Reshaping a minibinder against an archaeal CheC-like protein

The surface that the binder covered was a patch of the target where a helix lay beside a short strand and its neighbouring loops. The helix carried polar and acidic side chains, while the strand and loops were rich in isoleucine, valine, leucine and proline. The target was a CheC-like domain-containing protein from Archaea, and the binder was a 70-residue miniprotein that met it with two helices.

Target sequence: MIGLHSIEDFGEMELDALKELGNIGVGKAATSLSQMLGRRIEMSVPEAVIVKIPELHKYINAEEMVAGVVTGLEDIENGHSGFLYITFPEKSSKKLAEILLGDSSDEEMVDSTLMEIGNILSSSFCDAAAEMLGIVLLPTPPSFGRDFAIAVIDAVVSQLAEKSDYVVIFETKLEESENEIEALVMLIPNEKFVSYILKLLGMVE

Starting binder: MRKFFLLFQVENQVRQFERFAEKKKRKNLAEIPEKYLDFFKENYGDEDEDYREAYDVFKAELEEIVRKNQ

Folding the sequences together gives this model.
């Protein structure tokens, strides 16, 4: 019987389920990005961790300026399931625009490019995750922001903090080595979705 | 023009629904398109021709998938 569990009580089973989902979803997103850029994209060794929200600054490079693209994840039958959070360092943002548009001098065009990349990545993630889980999972239109990394992620997780001081995070990095492009990808599910993933994967009853 | 963006979303959601319809035995499969269309309207809806065209395409494709799988 699956009961609702507080995030702070998640253990190896919950983290393994999240890693399996994240690997498949972000792996598909990496393939889509590779096809879009015409370049090899590698996914780093992922991590799945439980983080106390006031301690997020210890987990990320809080002083890095990033462009963040945030997408809500919606299970069409069960509602909001979490967020997909993608950040691009400024250097990566410019190089992506140079590859796709041939120019990085217009900040609005760079931002539009990043949102389009985020849209493709989130759609690819949702498509693969939905197939794996046998559900319909859809991304909301992306939200965009430029700020210190801690401020961008705080805006996302503050909505979750109403119920708990903890979040669970699947994190990985997508990299293209020739141009030194990187993107940080975080899957931040809510408690209900993690429990549901376990049920759908047959890890619990 | 945002028509490309809208049709990209339609294509992705149609593909996902097609796999969904093929995989699961369905009680009330015909009721699922309304949920997709409601989601599309809530997130992309507007009073312009691009939205209306994308919506009509989306609805038609969802209905066809239902017909094929019932």
């Amino acid at each position: 019987m699956i009961g609702l569990h507080s995030i702070e009580d998640f253990g190896e089973m919950e983290l393994d389920a999240l890693k399996e989902l994240g690997n498949i979803g972000v792996g598909k997103a990496a393939t889509s990005l590779s096809q879009m850029l015409g370049r090899r994209i590698e996914m780093s060794v992922p991590e799945a961790v439980i983080v106390k929200i006031p301690e997020l600054h210890k987990y990320i490079n809080a002083e890095e300026m990033v462009a963040g693209v945030v997408t809500g994840l919606e299970d069409i039958e069960n509602g909001h399931s979490g967020f997909l959070y993608i950040t691009f360092p400024e250097k990566s943002s410019k190089k992506l625009a140079e590859i796709l548009l041939g120019d990085s001098s217009d900040e609005e065009m760079v931002d539009s490019t990043l949102m389009e990349i985020g849209n493709i990545l989130s759609s690819s993630f949702c498509d693969a995750a939905a197939e794996m889980l046998g559900i319909v999972l859809l991304p909301t239109p992306p939200s965009f922001g430029r700020d210190f990394a801690i401020a961008v992620i705080d805006a996302v997780v503050s909505q979750l903090a109403e119920k708990s001081d903890y979040v669970v995070i699947f994190e990985t990095k997508l990299e293209e080595s020739e141009n030194e492009i990187e993107a940080l990808v975080m899957l931040i599910p809510n408690e209900k979705f993690v429990s549901y993933i376990l049920k759908l994967l047959g890890m619990v009853e | 023009m945002r028509k490309f963006f809208l049709l990209f979303q339609v294509e992705n959601q149609v593909r996902q629904f097609e796999r969904f319809a093929e995989k699961k035995k369905r009680k009330n499969l015909a009721e699922i398109p309304e949920k997709y269309l409601d989601f599309f309207k809530e997130n992309y809806g507007d009073e312009d021709e691009d939205y209306r065209e994308a919506y009509d395409v989306f609805k038609a494709e969802l209905e066809e998938i239902v017909r094929k799988n019932q």

All structures and outcomes here were computed, so experiments might tell a different story. Each round made one mutation in the template, meaning the best design up to that point.

1. The first mutation was glutamine 16 to glutamate, in the binder's first helix. Gln16 had rested on target Ala130 and formed a hydrogen bond to the backbone of target Leu137. With this change, the binder was predicted to bind worse, and the template was kept. The variant could not be placed reliably on the target, so its contacts were unknown. Glutamate lacks the amide that can donate a hydrogen bond, and it adds negative charge near the target's acidic Asp127, either of which could have been the cause.

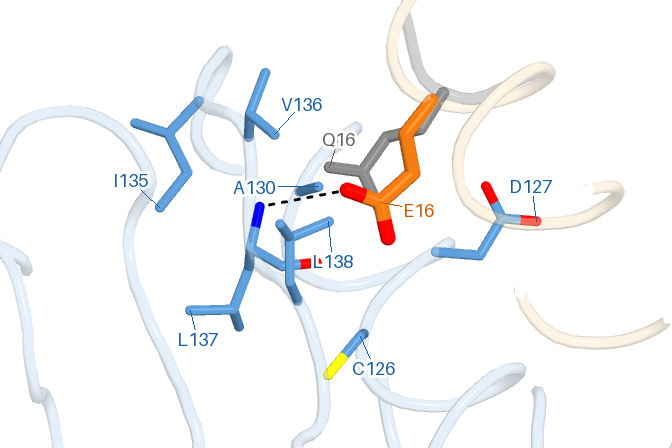
Glutamine 16 to glutamate near target Ala130, Leu137 and Asp127, with the old side chain in gray, the new one in orange and target residues in blue. The close-ups each come from a single predicted structure, whose polar contacts are dashed; the text goes by what most predictions agree on, which may be fewer bonds.

2. Phenylalanine 8 to valine altered an earlier part of the same helix, where the ring had lain against target Ile120 and Ser123. Predicted engagement of the target intensified greatly, and this variant became the template. Val8 touched target Asn119 and Ile120. Nearby, binder Phe4 reached target Glu116, and binder Phe5 gained a backbone hydrogen bond to target Asn119 and a contact with Pro142, although binder Tyr36 lost some packing. The smaller side chain probably let this end of the helix settle more comfortably.

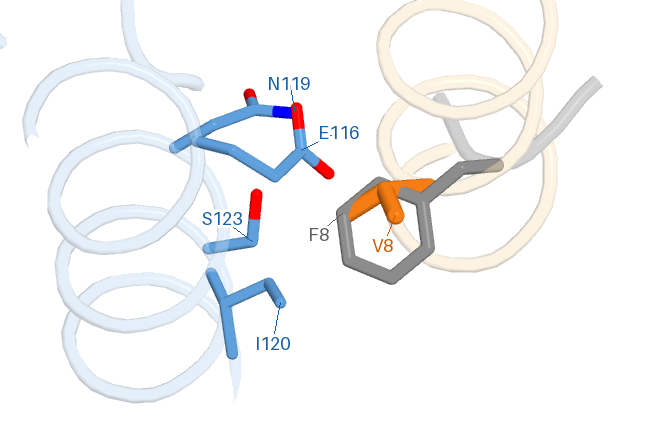
Phenylalanine 8 to valine beside target Asn119, Ile120 and Ser123.

3. Lysine 23 to arginine changed a residue at the far end of the first helix that had only grazed target Gly134. The variant's predicted affinity came out behind the template's, and it was set aside. Arg23 brushed target Glu131 and Gly134 without forming a salt bridge, while binder Gln16 lost its contact with target Ala130. The bulkier charged group seemed to gain little and may have disturbed the packing nearby.

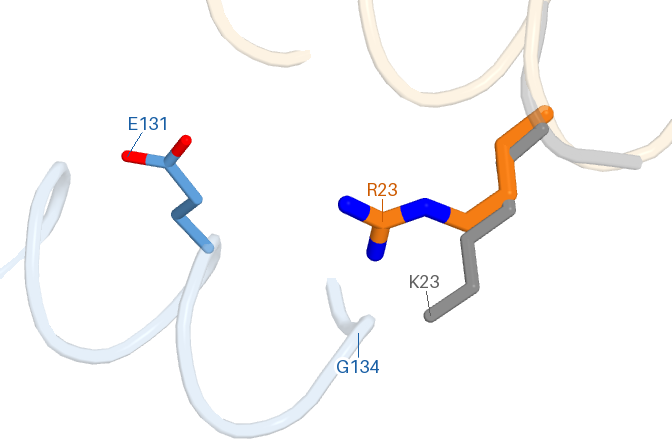
Lysine 23 to arginine near target Glu131 and Gly134.

4. Tyrosine 44 to phenylalanine removed a hydroxyl from the binder's second helix. Tyr44 had packed against target Pro141 and hydrogen-bonded to the backbone of target Pro139. In the variant, the modelled bond with the target was far weaker than in the template, so tyrosine stayed. No dependable pose emerged. Since the two side chains differ only by that hydroxyl, its hydrogen bond likely helped to fix the second helix in place.

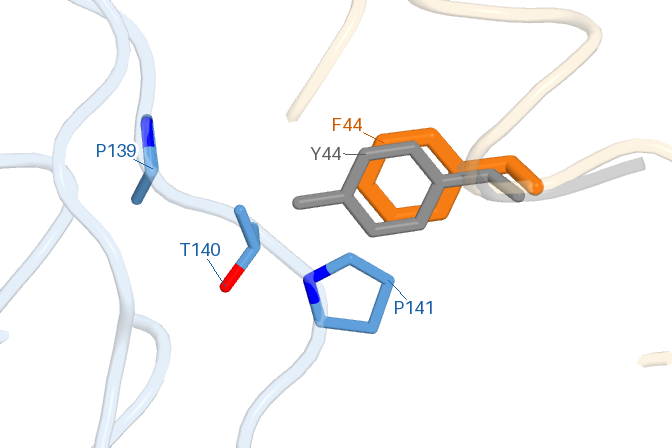
Tyrosine 44 to phenylalanine beside target Pro139, Thr140 and Pro141.

5. Arginine 19 to alanine shortened a side chain in the first helix. Arg19 had made a salt bridge with target Asp127, hydrogen-bonded to that residue's backbone and leaned on target Glu131. Predicted binding went down sharply, and the mutation was dropped. Ala19 made no lasting contact, and binder Phe4 and Phe5 lost their hold on target Glu116. New contacts elsewhere apparently could not replace a long, positive side chain facing this acidic stretch.

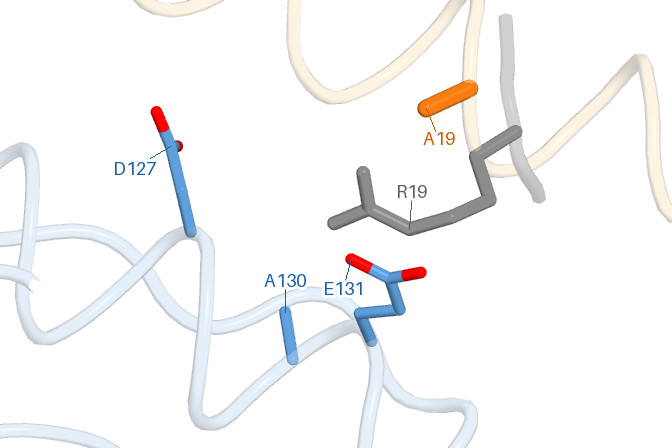
Arginine 19 to alanine opposite target Asp127, Ala130 and Glu131.

6. Lysine 35 to tyrosine came next, in the second helix, where the lysine had lain on target Ile76 and formed a salt bridge with target Glu77. Once this was made, the binder was expected to bind far worse, and the template stood. Tyr35 touched target Ile76, Val136 and Leu138, but the salt bridge was gone and binder Phe39 no longer met Ile76. The ring may have competed with its neighbours for the same hydrophobic surface while giving up a useful charge pair.

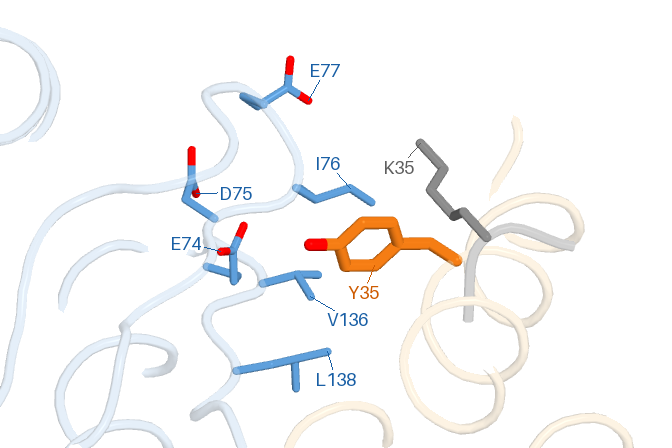
Lysine 35 to tyrosine among target Ile76, Glu77, Val136 and Leu138.

7. Phenylalanine 20 to valine trimmed a first-helix residue that had rested on target Val136. Computed engagement of the target persisted essentially unchanged, and the template kept its phenylalanine. Val20 made only a glancing contact with Val136, which suggested that close packing at this position contributed little.

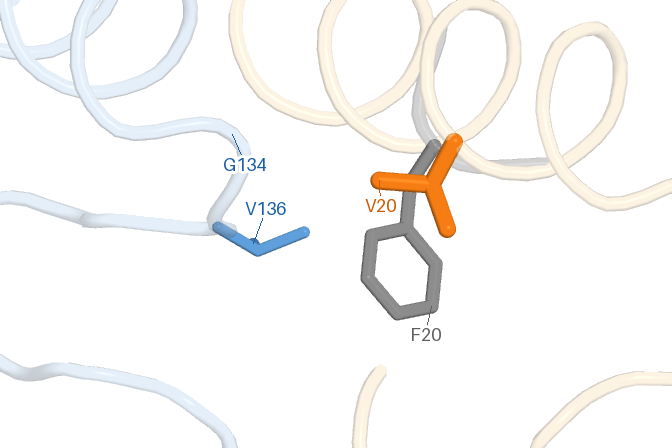
Phenylalanine 20 to valine near target Gly134 and Val136.

8. Phenylalanine 39 to methionine replaced a second-helix ring that had spanned target Glu74, Ile76 and Leu138. The predicted affinity came out far behind the template's, and the variant was discarded. Met39 touched target Leu138 and Pro139, and the binder shifted on the target, bringing its Arg15 close to the like charge of target Lys28. A broad, rigid ring probably held the pose in a way that a flexible chain could not.

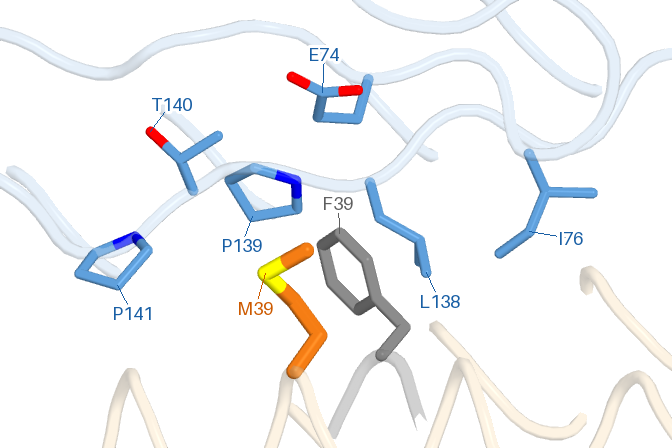
Phenylalanine 39 to methionine among target Glu74, Ile76, Leu138 and Pro139.

9. Arginine 26 to phenylalanine changed the loop between the binder's helices, at a position that had no persistent contact with the target. The variant's computed bond with the target was much weaker than the template's, so arginine remained. Phe26 reached target Val136, but binder Arg15 lost a salt bridge with target Asp127, and binder Val8 left target Ile120. Drawing the loop toward the hydrophobic patch may have pulled the first helix out of position.

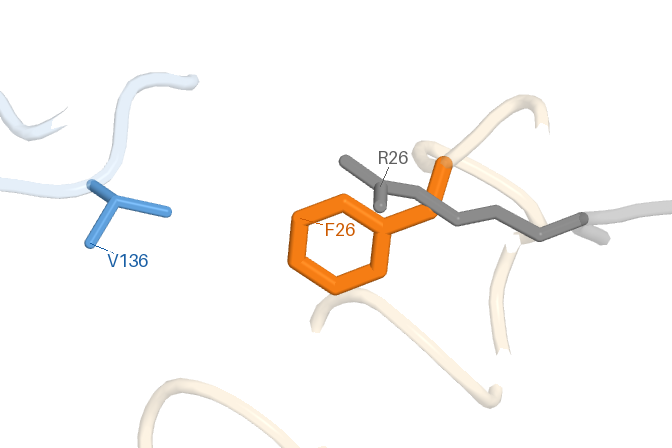
Arginine 26 to phenylalanine near target Val136, with the old binder laid onto the new pose.

10. Glutamine 13 to phenylalanine altered a first-helix residue that had touched target Leu138. Predicted binding went up, and the variant became the template, now carrying Val8 and Phe13. The ring covered both Leu138 and Pro139 of the target, and binder Tyr44 gained a hydrogen bond to the backbone of target Thr140. An aromatic face likely suited this nonpolar strand better than a polar amide had.

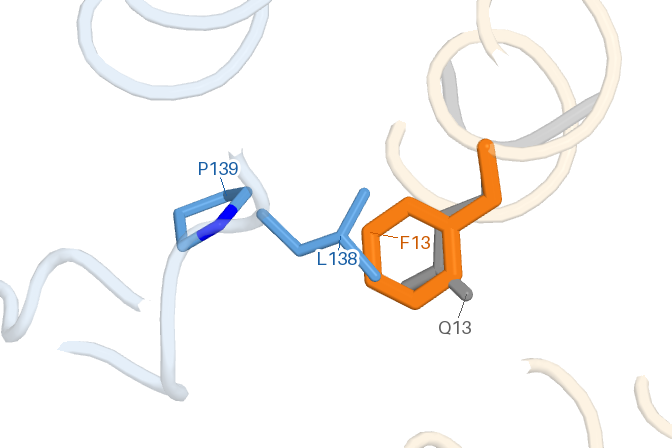
Glutamine 13 to phenylalanine against target Leu138 and Pro139.

11. Phenylalanine 13 to methionine then replaced the ring that lay across target Leu138 and Pro139. With this mutation, the binder was predicted to bind worse, and Phe13 was retained. Met13 reached only Leu138, as glutamine had. Hydrophobic character alone therefore seemed insufficient, and the advantage probably lay in a shape wide enough to cover more of the strand.

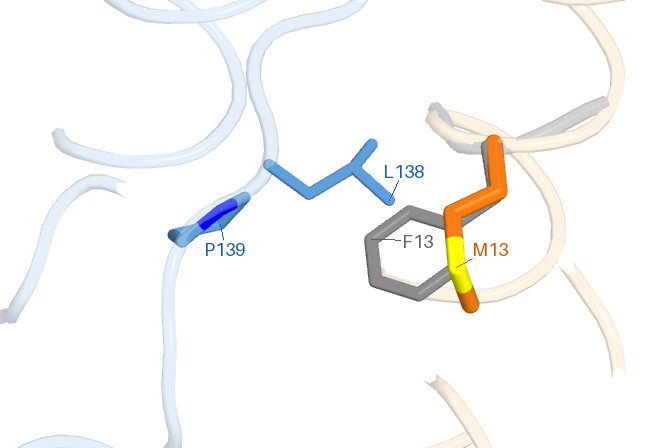
Phenylalanine 13 to methionine against target Leu138 and Pro139.

12. Arginine 19 to lysine returned to the residue that had gripped target Asp127 and lain against Glu131. Modelled engagement of the target waned, and the template was unchanged. Lys19 merely skimmed Glu131, with neither the salt bridge nor the hydrogen bond to Asp127. Keeping the positive charge was evidently not enough, perhaps because arginine's longer reach and several hydrogen-bond donors were needed to meet side chain and backbone together.

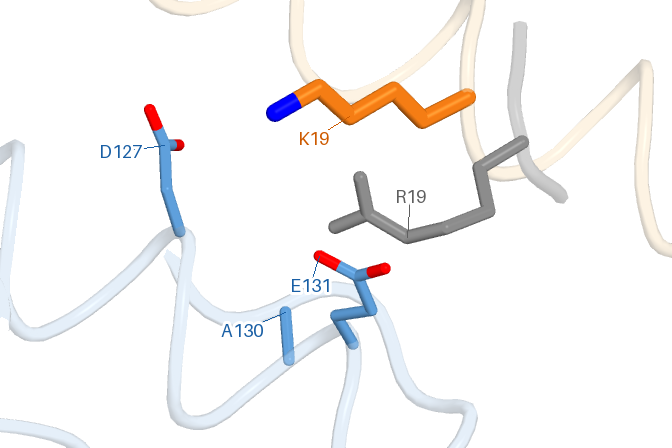
Arginine 19 to lysine opposite target Asp127, Ala130 and Glu131.

13. Asparagine 43 to tryptophan enlarged a second-helix residue that had touched target Pro141. Set against the template, the expected affinity came out far behind, and asparagine was kept. Trp43 spread over target Glu74 and the stretch from Leu138 to Pro141, while binder Phe5 and Val8 lost contacts. The large ring may have wedged the binder away from its preferred seat, a reminder that touching more residues need not mean a better fit.

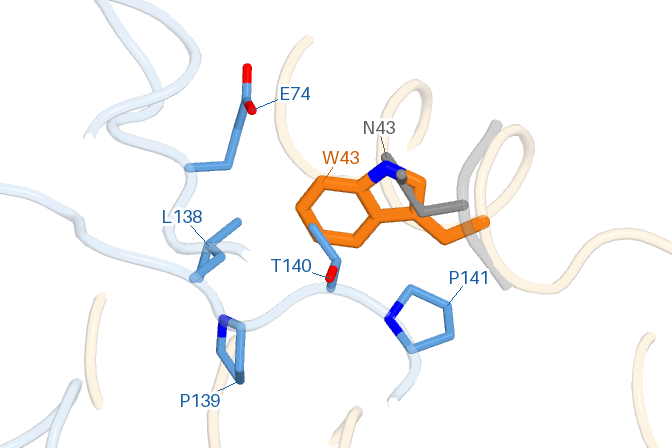
Asparagine 43 to tryptophan beside target Glu74 and Leu138 through Pro141.

14. Arginine 19 to glutamine put a neutral amide in place of the side chain that had bonded to target Asp127 and rested on Glu131. The predicted bond with the target was far weaker than in the template, and Arg19 stayed. Gln19 scarcely reached either acid, and a new salt bridge between binder Lys23 and target Glu131 did not compensate. Taken with alanine and lysine, this suggested that the position needed both arginine's charge and its geometry.

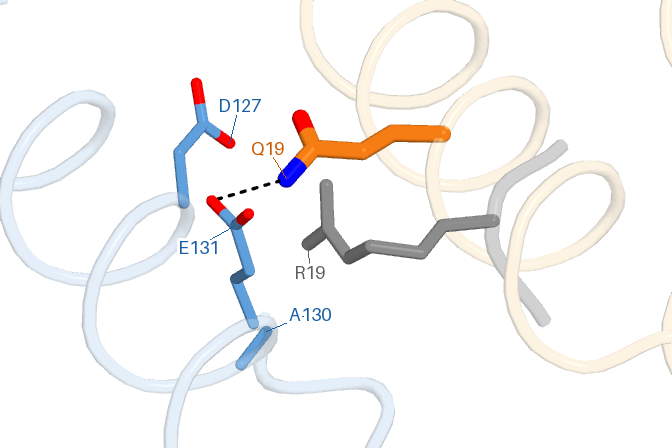
Arginine 19 to glutamine opposite target Asp127, Ala130 and Glu131.

15. Tyrosine 36 to phenylalanine removed a hydroxyl from a second-helix ring that had lain on target Ile76 and Val136. Computed binding went up, and the mutation was carried forward. Phe36 settled on target Leu138, while binder Phe13, Phe20 and Ile32 gained contacts with target Val136, Ile135 and Ile76, respectively. Binder Phe5 and Val8 gave up some contacts. Unlike Tyr44, this tyrosine had shown no hydrogen bond to the target, so losing its hydroxyl probably let the hydrophobic cluster pack more snugly.

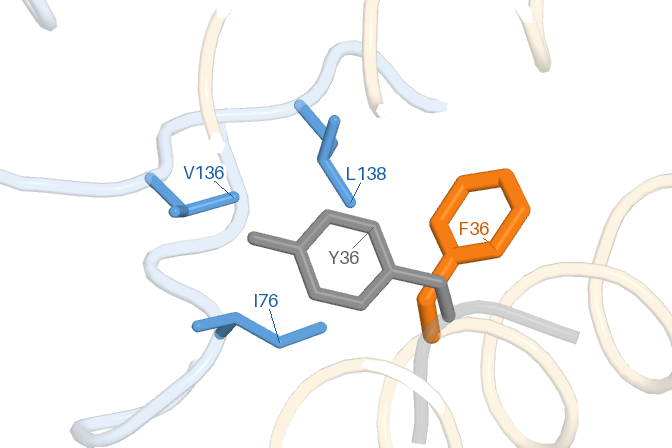
Tyrosine 36 to phenylalanine among target Ile76, Val136 and Leu138.

The best design overall combined phenylalanine 8 to valine, glutamine 13 to phenylalanine and tyrosine 36 to phenylalanine. It was predicted to bind far better than the starting binder, and its interface was modelled with confidence.

Final binder: MRKFFLLVQVENFVRQFERFAEKKKRKNLAEIPEKFLDFFKENYGDEDEDYREAYDVFKAELEEIVRKNQ

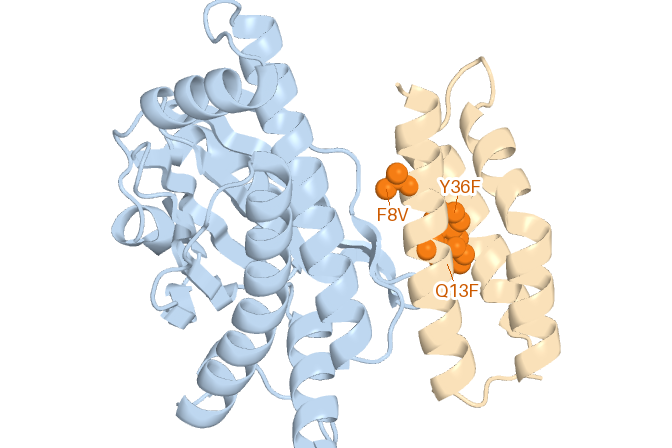
The final complex, with the target in pale blue, the binder in pale orange and the side chains that differ from the start as orange spheres.

For this target, the predictions favored aromatic packing on the hydrophobic strand, held in place by a few precise polar contacts. Phenylalanines at binder positions 13, 36 and 39 gathered around target Leu138. Binder Arg19 paired with target Asp127, while binder Gln16 and Tyr44 hydrogen-bonded to the target backbone at Leu137 and Pro139. Position 8 did better with valine than with a ring, even though Val8 ended without a steady target contact, and position 20 tolerated either.

The predictions disfavored replacing Arg19, even with lysine, placing an acid at binder position 16, removing the hydroxyl at 44 and trading the rings at 13 or 39 for methionine. They also went against arginine at 23 and against new aromatic residues at 26, 35 and 43, where added packing came with the loss of contacts elsewhere.